# Substitutions in an antibody Fv against a YheU family protein

The target is a bacterial YheU family protein.

Target sequence: MIVEVPHRRLAAETLQKLIEEFVTRDGTDYGEQEASLERKVEDVRRQLERGEAVVLFDSESGSTHVSPKARGATGAGGGE

Starting Fv, with each chain numbered sequentially: VH: DVQLVESGGGLVQPGGSLRLSCTVSGITISNYIMTWVRQAPGKGLEYIGYILPGNIEFYADSVKGRFTISKDTSKNTVYLQMNSLRAEDTAVYYCARQDIKLGALDLWGQGTLVTVSS VL: DIQMTQSPSTLSASVGDRVTITCQSSQNLGGNYSLSWYQQKPGKAPKLLIYWASKLQSGVPSRFSGSGSGTEFTLTISSLQPDDFATYYCAGSRFPLDITFGQGTKLEIK

Co-folded model of the target and the binder:
């Protein structure tokens, strides 16, 4: 079962790690300088604050990760 | 059967540190959500934090930054490291298993008392 | 942030009485698995009684029952026994991993 967990309760170092894993997962920006990574991490932090991204726990795999939240009925699908 | 046994409680001065242990038998803790709950004398239950598989830690606002939950899977033990202790941290500290399917704490230890006093 | 408010704070009753304890959440709880009830006797750890608002945990006597949805939930003991003298807590959350306890209801035997 997959459940949302409150990102505000995560240890700061843990949240940072999860955000970094999300930012680097499928981007074509690999190999960019650390400053570029920091900008992308901050963008995800703002998405979490606004409820545009969430932290999910999958009890079957034991994995925890950041995921985009599906937006309303603005189109046929959610993000990537 | 499954047993959770807390230890490490005692008397400590304000500003001090203390480490609690929860030794578990009958299940392998790495596969479960392990939780700490405390209860001040004569007061209600307070949920303080948990650790997920993969060493992902969550904390209540009242303890975030001062308390750290960790585990040692080779000893099947969960720890609560408490730093910068205050009088209001005086409580019985329970370790519990959270069952995500039930959305509930289905197994509890018997608790260990921490007293923070001059 | 969810607040769980129990009433009454203290309840006195006699053996054989039907008693009801109420728990209100500050927000609508999704799904039944987001509310549970616990019994705690003096000097002992809490014990899970009810999960998903109304499901009895294994080994819990059938005189205990739970009901409710949304923001209001009840625990009922149909015929109070001496062993039921305890403090009762509800716990609820909008997210299964973010639990908040009520303040507790102390049930005293007359």
């Amino acid at each position: 079962m997959i459940v949302e967990v409150p990102h505000r309760r995560l240890a700061a170092e843990t949240l940072q790690k999860l955000i970094e894993e999300f930012v680097t997962r499928d981007g074509t920006d690999y190999g960019e300088q650390e400053a570029s990574l920091e900008r992308k991490v901050e963008d995800v932090r703002r998405q979490l604050e606004r409820g545009e991204a969430v932290v999910l726990f999958d009890s079957e795999s034991g994995s925890t990760h950041v995921s985009p939240k599906a937006r309303g009925a603005t189109g046929a699908g959610g993000g990537e | 059967d499954v047993q959770l046994v807390e230890s490490g409680g005692g008397l400590v001065q304000p500003g001090g540190s203390l480490r609690l242990s929860c030794t578990v038998s009958g299940i392998t803790i790495s596969n479960y959500i392990m939780t700490w709950v405390r209860q001040a004398p004569g007061k209600g239950l307070e949920y303080i934090g948990y650790i997920l598989p993969g060493n992902i830690e969550f904390y209540a606002d009242s303890v975030k930054g001062r308390f750290t939950i960790s585990k040692d899977t080779s000893k099947n033990t969960v720890y609560l490291q408490m730093n910068s202790l205050r009088a209001e941290d005086t409580a019985v500290y329970y370790c519990a298993r959270q069952d995500i399917k039930l959305g509930a704490l289905d197994l509890w230890g018997q608790g260990t008392l921490v007293t923070v006093s001059s | 942030d969810i607040q769980m408010t129990q009433s009454p704070s203290t309840l006195s009753a006699s053996v054989g009485d039907r008693v009801t304890i109420t728990c209100q959440s500050s927000q609508n709880l999704g799904g039944n698995y987001s509310l549970s009830w616990y019994q705690q006797k003096p000097g002992k750890a809490p014990k899970l009684l009810i999960y998903w608002a109304s499901k009895l945990q294994s080994g819990v006597p059938s005189r205990f029952s739970g009901s409710g949805s949304g923001t209001e939930f009840t625990l009922t003991i149909s015929s109070l026994q001496p062993d039921d003298f305890a403090t009762y807590y509800c716990a609820g959350s909008r997210f299964p991993l973010d639990i908040t306890f009520g303040q507790g209801t102390k049930l005293e035997i007359k």

All structures and effects on binding described here were predicted by computation, and none was measured.

## 1. Heavy Glu57 to Thr

Compared with the running best, still the starting Fv, the binder carrying heavy Glu57 to Thr showed no real change in predicted affinity. In CDR-H2, Glu57 had formed a backbone-to-backbone hydrogen bond with target Ala11. Thr only grazed target Arg9, Leu10 and Ala11, and heavy Phe58 lost its packing on target Pro6. These contacts do not explain the even result, and Glu stayed.

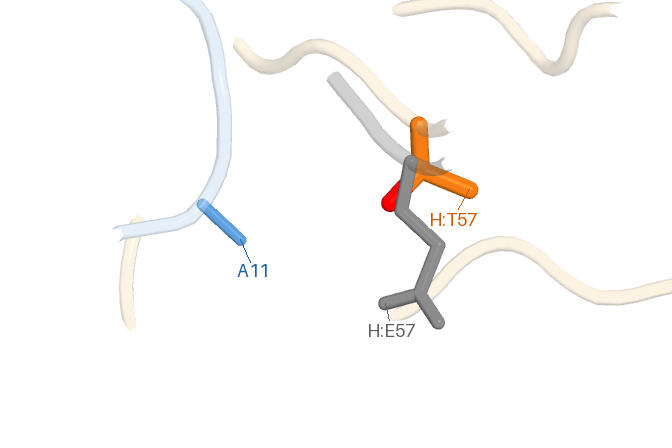
Heavy Glu57 to Thr beside target Ala11, with the old side chain gray, the new one orange and the target blue. Throughout, dashed lines are the polar contacts of just the one model drawn; a bond that most other predictions lack is treated as absent in the text.

## 2. Heavy Leu52 to Lys

The predicted binding outcome for heavy Leu52 to Lys, set against the running best, was a large loss. Leu52, in CDR-H2, had packed against Phe57 on a target strand, whereas the Lys candidate could not be placed confidently. A flexible, charged side chain was probably a poor substitute for branched leucine against that ring.

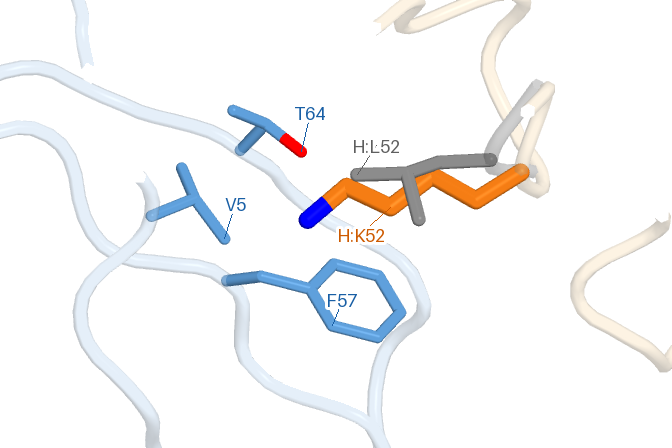
Heavy Leu52 to Lys, overlaid on the earlier pose, with target Val5, Phe57 and Thr64.

## 3. Heavy Glu57 to His

With heavy Glu57 to His in place, predicted binding fell. No reliable pose emerged, so the fate of the backbone bond to target Ala11 was unknown. Since Thr had been tolerated, losing the negative charge seemed an unlikely sole cause, and the bulky ring may have fitted poorly.

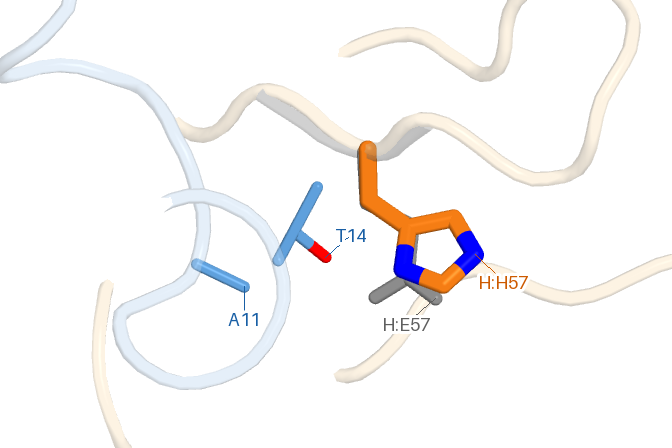
Heavy Glu57 to His near target Ala11 and Thr14.

## 4. Heavy Ile56 to Ala

Relative to the running best, the candidate carrying heavy Ile56 to Ala gained predicted affinity. In CDR-H2, Ile56 had packed on target Thr14, in a helix, and Thr64, in a strand. Ala kept only the Thr64 contact. Elsewhere, heavy Asp61 gained a salt bridge with target Arg9, while light Leu97 stopped packing on target Val3. The smaller side chain may have let the loop settle more comfortably. This candidate became the running best.

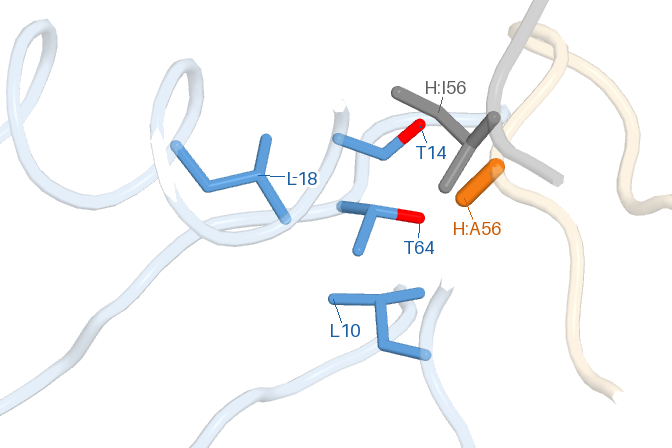
Heavy Ile56 to Ala among target Leu10, Thr14, Leu18 and Thr64.

## 5. Heavy Phe58 to Leu

For heavy Phe58 to Leu, the computed comparison with the running best was a wash. Both side chains packed from CDR-H2 onto target Val5, Pro6, Arg9 and Leu10, suggesting that this largely nonpolar patch did not require an aromatic ring. Light Leu97 regained target Val3, but heavy Asp61 lost its salt bridge with target Arg9, and the two changes may have offset each other. The running best kept Phe.

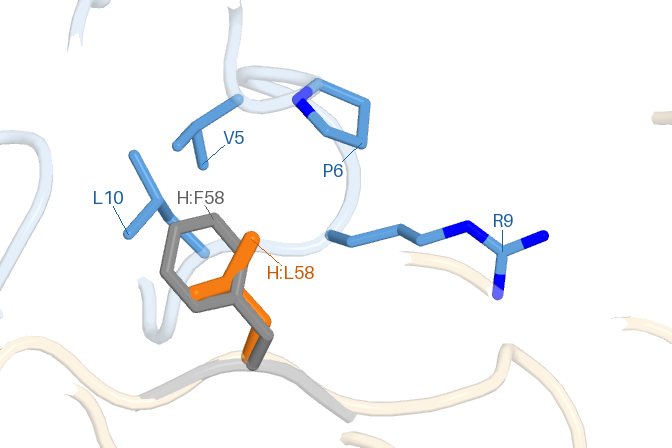
Heavy Phe58 to Leu against target Val5, Pro6, Arg9 and Leu10.

## 6. Heavy Tyr59 to Leu

Once heavy Tyr59 was changed to Leu, modelled binding dropped sharply. This CDR-H2 tyrosine had packed on target Ala11 and made a backbone-to-backbone hydrogen bond with target Arg9. The candidate had no trustworthy pose. Leucine offers the same backbone groups, so the ring probably mattered, through its packing or by holding the backbone in position.

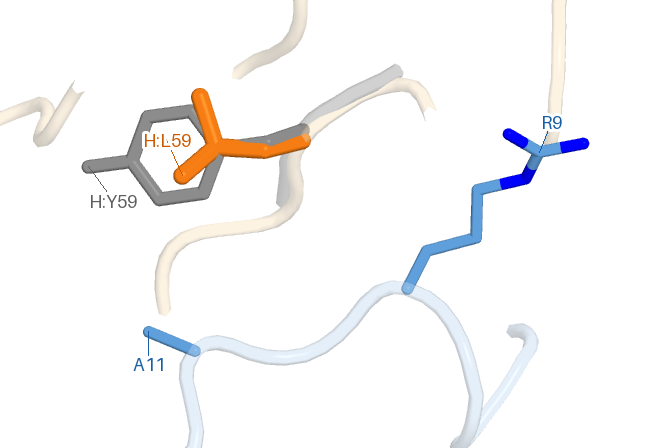
Heavy Tyr59 to Leu beside target Arg9 and Ala11.

## 7. Light Ser93 to Met

Next to the running best, the binder with light Ser93 to Met showed a large loss of predicted affinity. Ser93 had no consistent target contact, and the Met candidate could not be positioned reliably, so contacts offered no explanation. The longer side chain may have disturbed CDR-L3, whose residues Phe95 to Asp98 lined the interface.

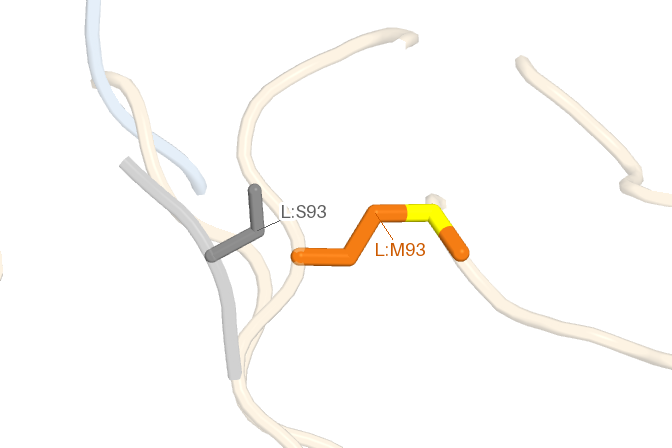
Light Ser93 to Met, overlaid on the earlier pose, with no target residue near enough to draw.

## 8. Light Arg94 to Leu

The expected outcome for light Arg94 to Leu was a draw with the running best. Also in CDR-L3, Arg94 had merely brushed target Gly77, and Leu made no lasting contact. Neither the charge nor that light touch appeared to contribute much. Arg was retained.

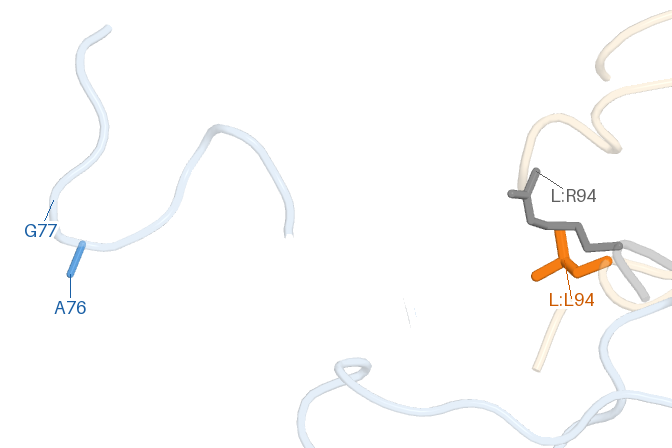
Light Arg94 to Leu near target Ala76 and Gly77.

## 9. Heavy Ile100 to Arg

With heavy Ile100 to Arg, predicted binding fell steeply. From CDR-H3, Ile100 had packed against target Met1, Val3, Phe57 and Ser59, while the Arg candidate yielded no dependable pose. This mostly hydrophobic site was probably ill suited to a longer side chain whose charge is costly to shield from water.

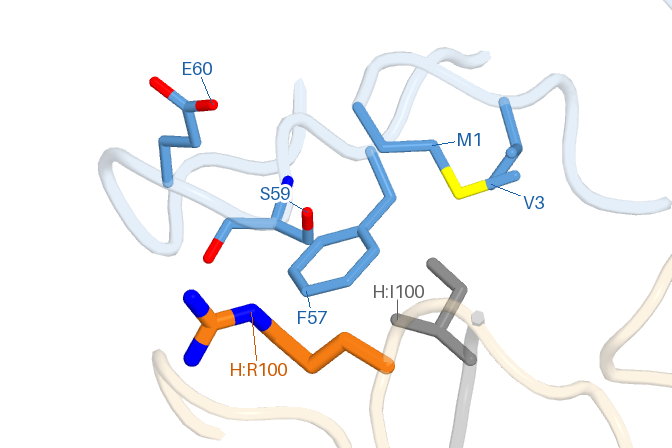
Heavy Ile100 to Arg, overlaid on the earlier pose, with target Met1, Val3, Phe57, Ser59 and Glu60.

## 10. Heavy Leu52 to Met

In comparison to the running best, the candidate carrying heavy Leu52 to Met lost much of its predicted affinity. Leucine's packing on target Phe57 again gave way to an uncertain pose. Because Met is nonpolar, charge alone could not account for both results here. Met and Lys are both long and unbranched, which suggested that leucine's shape mattered.

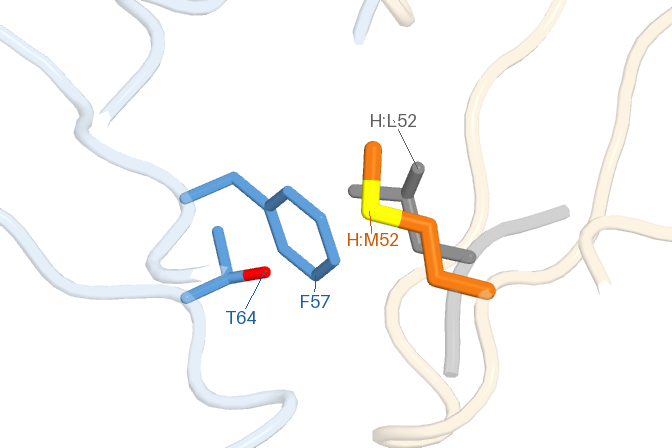
Heavy Leu52 to Met near target Phe57 and Thr64.

## 11. Heavy Tyr50 to Glu

The modelled outcome for heavy Tyr50 to Glu, with the running best as reference, was a loss. In CDR-H2, Tyr50 had only skimmed target Val5 and Pro6, and Glu held no stable contact. The pose shifted, and heavy Ile100 no longer packed on target Val3. The ring may have supported the surrounding interface in a way that a smaller, charged group could not.

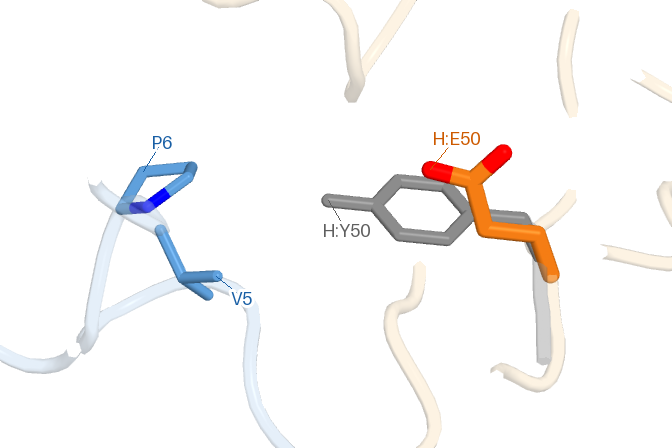
Heavy Tyr50 to Glu near target Val5 and Pro6.

## 12. Heavy Gly54 to Ala

With heavy Gly54 to Ala introduced, computed binding declined heavily. Gly54 had lightly touched target Gly62, and no convincing pose was found with Ala. Glycine fits tight spaces and allows backbone angles that other residues resist, and either property could have mattered in this part of CDR-H2.

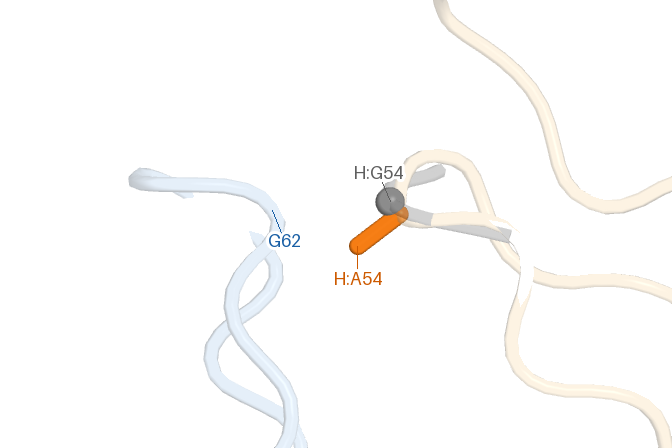
Heavy Gly54 to Ala beside target Gly62.

## 13. Light Gly30 to Tyr

Against the running best, the binder carrying light Gly30 to Tyr showed a gain in predicted affinity. Gly30, in CDR-L1, had no regular target contact, while Tyr just reached target Val3. The salt bridge between heavy Asp61 and target Arg9 disappeared. The ring may have added useful surface at the edge of the interface, though so faint a contact explained little. This candidate became the running best, retaining heavy Ala56.

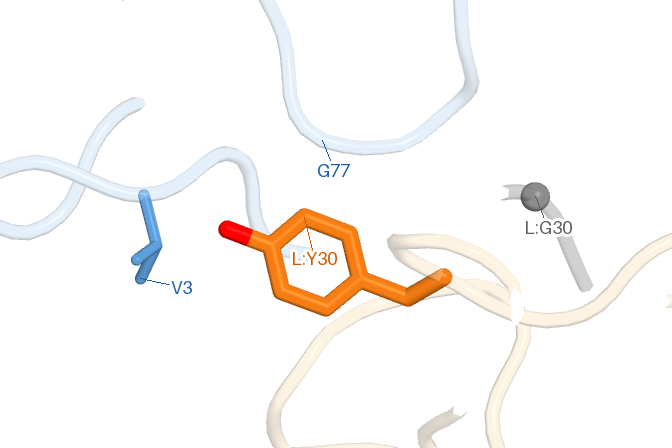
Light Gly30 to Tyr, with the old binder overlaid on the new pose, near target Val3 and Gly77.

## 14. Heavy Ile100 to Phe

For heavy Ile100 to Phe, the predicted result relative to the running best was a loss. Phe packed on target Met1, Val3, Phe57 and Ser59, just as Ile had, so the contacts did not reveal the cause. Taken with the larger penalty for Arg, this suggested a site that preferred a compact side chain as well as a nonpolar one.

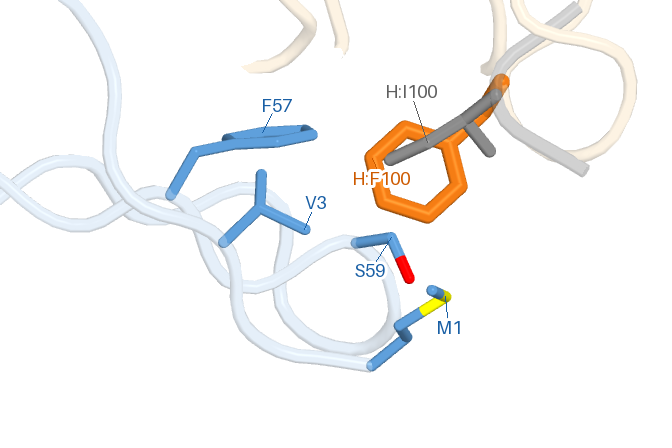
Heavy Ile100 to Phe against target Met1, Val3, Phe57 and Ser59.

## 15. Heavy Phe58 to Met

With heavy Phe58 to Met in place, expected binding weakened. Met preserved the packing on target Val5, Pro6, Arg9 and Leu10, leaving no lost contact to blame. Since Leu had been tolerated, the missing ring was probably not the problem. Methionine's more flexible chain may have cost more to hold still.

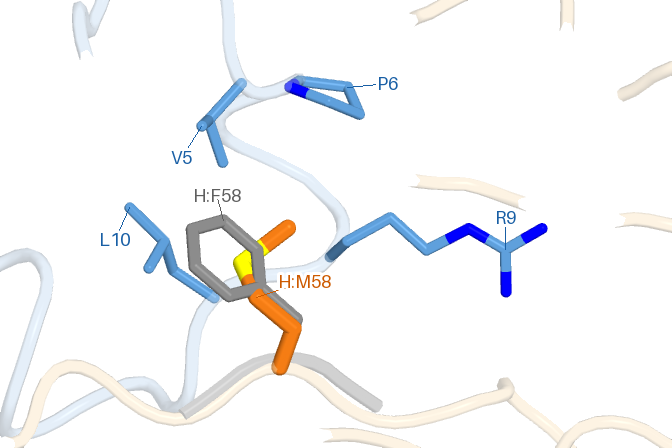
Heavy Phe58 to Met against target Val5, Pro6, Arg9 and Leu10.

## 16. Heavy Gly54 to Ser

Compared with the running best, the candidate with heavy Gly54 to Ser had lower predicted affinity. Where Gly had scarcely met target Gly62, Ser formed a backbone-to-backbone hydrogen bond with it, packed on target Ser63 and hydrogen-bonded to target Thr64. Any side chain here may strain the loop, with serine's polar contacts repaying only part of the cost that Ala had revealed.

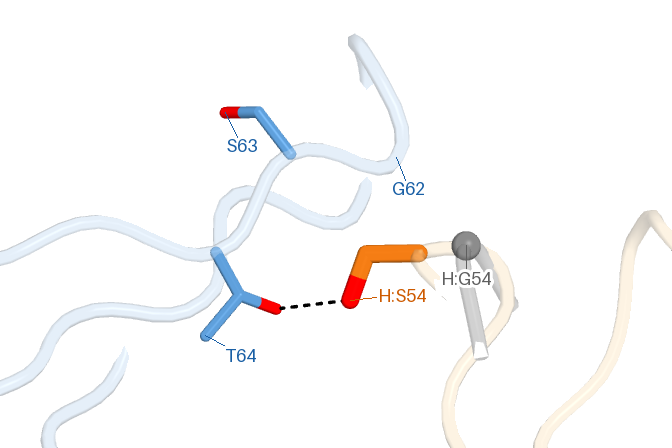
Heavy Gly54 to Ser with target Gly62, Ser63 and Thr64.

## 17. Heavy Phe58 to Leu

The predicted binding outcome for heavy Phe58 to Leu, judged against a running best that now carried light Tyr30, was a gain. Leu again covered the same target residues as Phe: Val5, Pro6, Arg9 and Leu10. Those contacts did not explain why a previously neutral substitution now helped. One possibility is that the heavy Asp61 salt bridge, forfeited in candidate 5, was already gone. The substitution was kept.

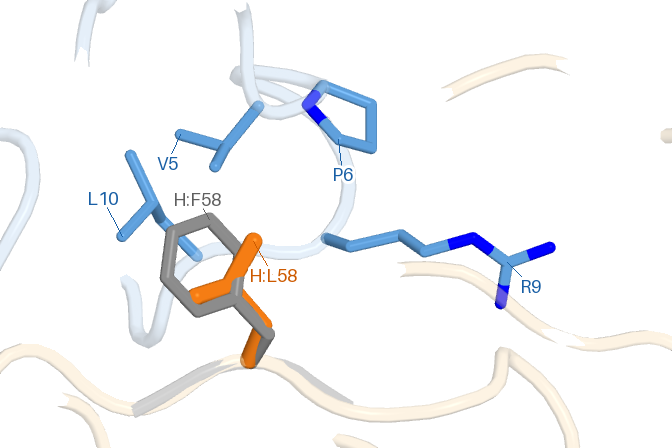
Heavy Phe58 to Leu beside target Val5, Pro6, Arg9 and Leu10.

## The best design

The best design combined heavy Ile56 to Ala, light Gly30 to Tyr and heavy Phe58 to Leu. It was predicted to bind far better than the starting Fv, with moderate confidence in its modelled interface. In that model, light Tyr30 packed on target Gly77, and light Asp1 formed a salt bridge with target Arg9.

Final sequence: VH: DVQLVESGGGLVQPGGSLRLSCTVSGITISNYIMTWVRQAPGKGLEYIGYILPGNAELYADSVKGRFTISKDTSKNTVYLQMNSLRAEDTAVYYCARQDIKLGALDLWGQGTLVTVSS VL: DIQMTQSPSTLSASVGDRVTITCQSSQNLYGNYSLSWYQQKPGKAPKLLIYWASKLQSGVPSRFSGSGSGTEFTLTISSLQPDDFATYYCAGSRFPLDITFGQGTKLEIK

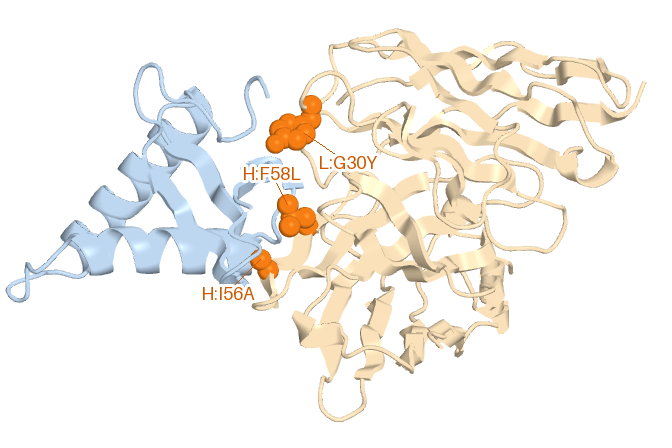
The whole final complex, with the target pale blue, the binder pale orange and the side chains that differ from the start as orange spheres.

## What this target wants from a binder

The predictions favored closely fitting, branched hydrophobic side chains: heavy Leu52 on target Phe57, heavy Ile100 on the site around target Met1, Val3 and Phe57, and heavy Leu58 across target Val5, Pro6, Arg9 and Leu10. They also favored small residues at heavy Gly54 and Ala56, and tyrosines at heavy 50, heavy 59 and light 30.

Polar contacts clustered on target Arg8 to Ala11. Heavy Glu57 and Tyr59, along with framework Lys64, hydrogen-bonded to that backbone, while light Asp1 and Asp98 paired with target Arg9. Light Phe95, Pro96 and Leu97 packed along target Val3, Glu4 and Pro6. The light residues here and heavy Lys64 were never varied, so their importance was inferred from the structure alone.

The predictions argued against charged replacements at heavy 50, 52 and 100, flexible methionine at heavy 52, heavy 58 and light 93, rings at heavy 57 and 100, and adding a side chain at heavy 54. Extra contacts did not guarantee better predicted binding, and a neutral substitution was worth revisiting after the binder had changed elsewhere.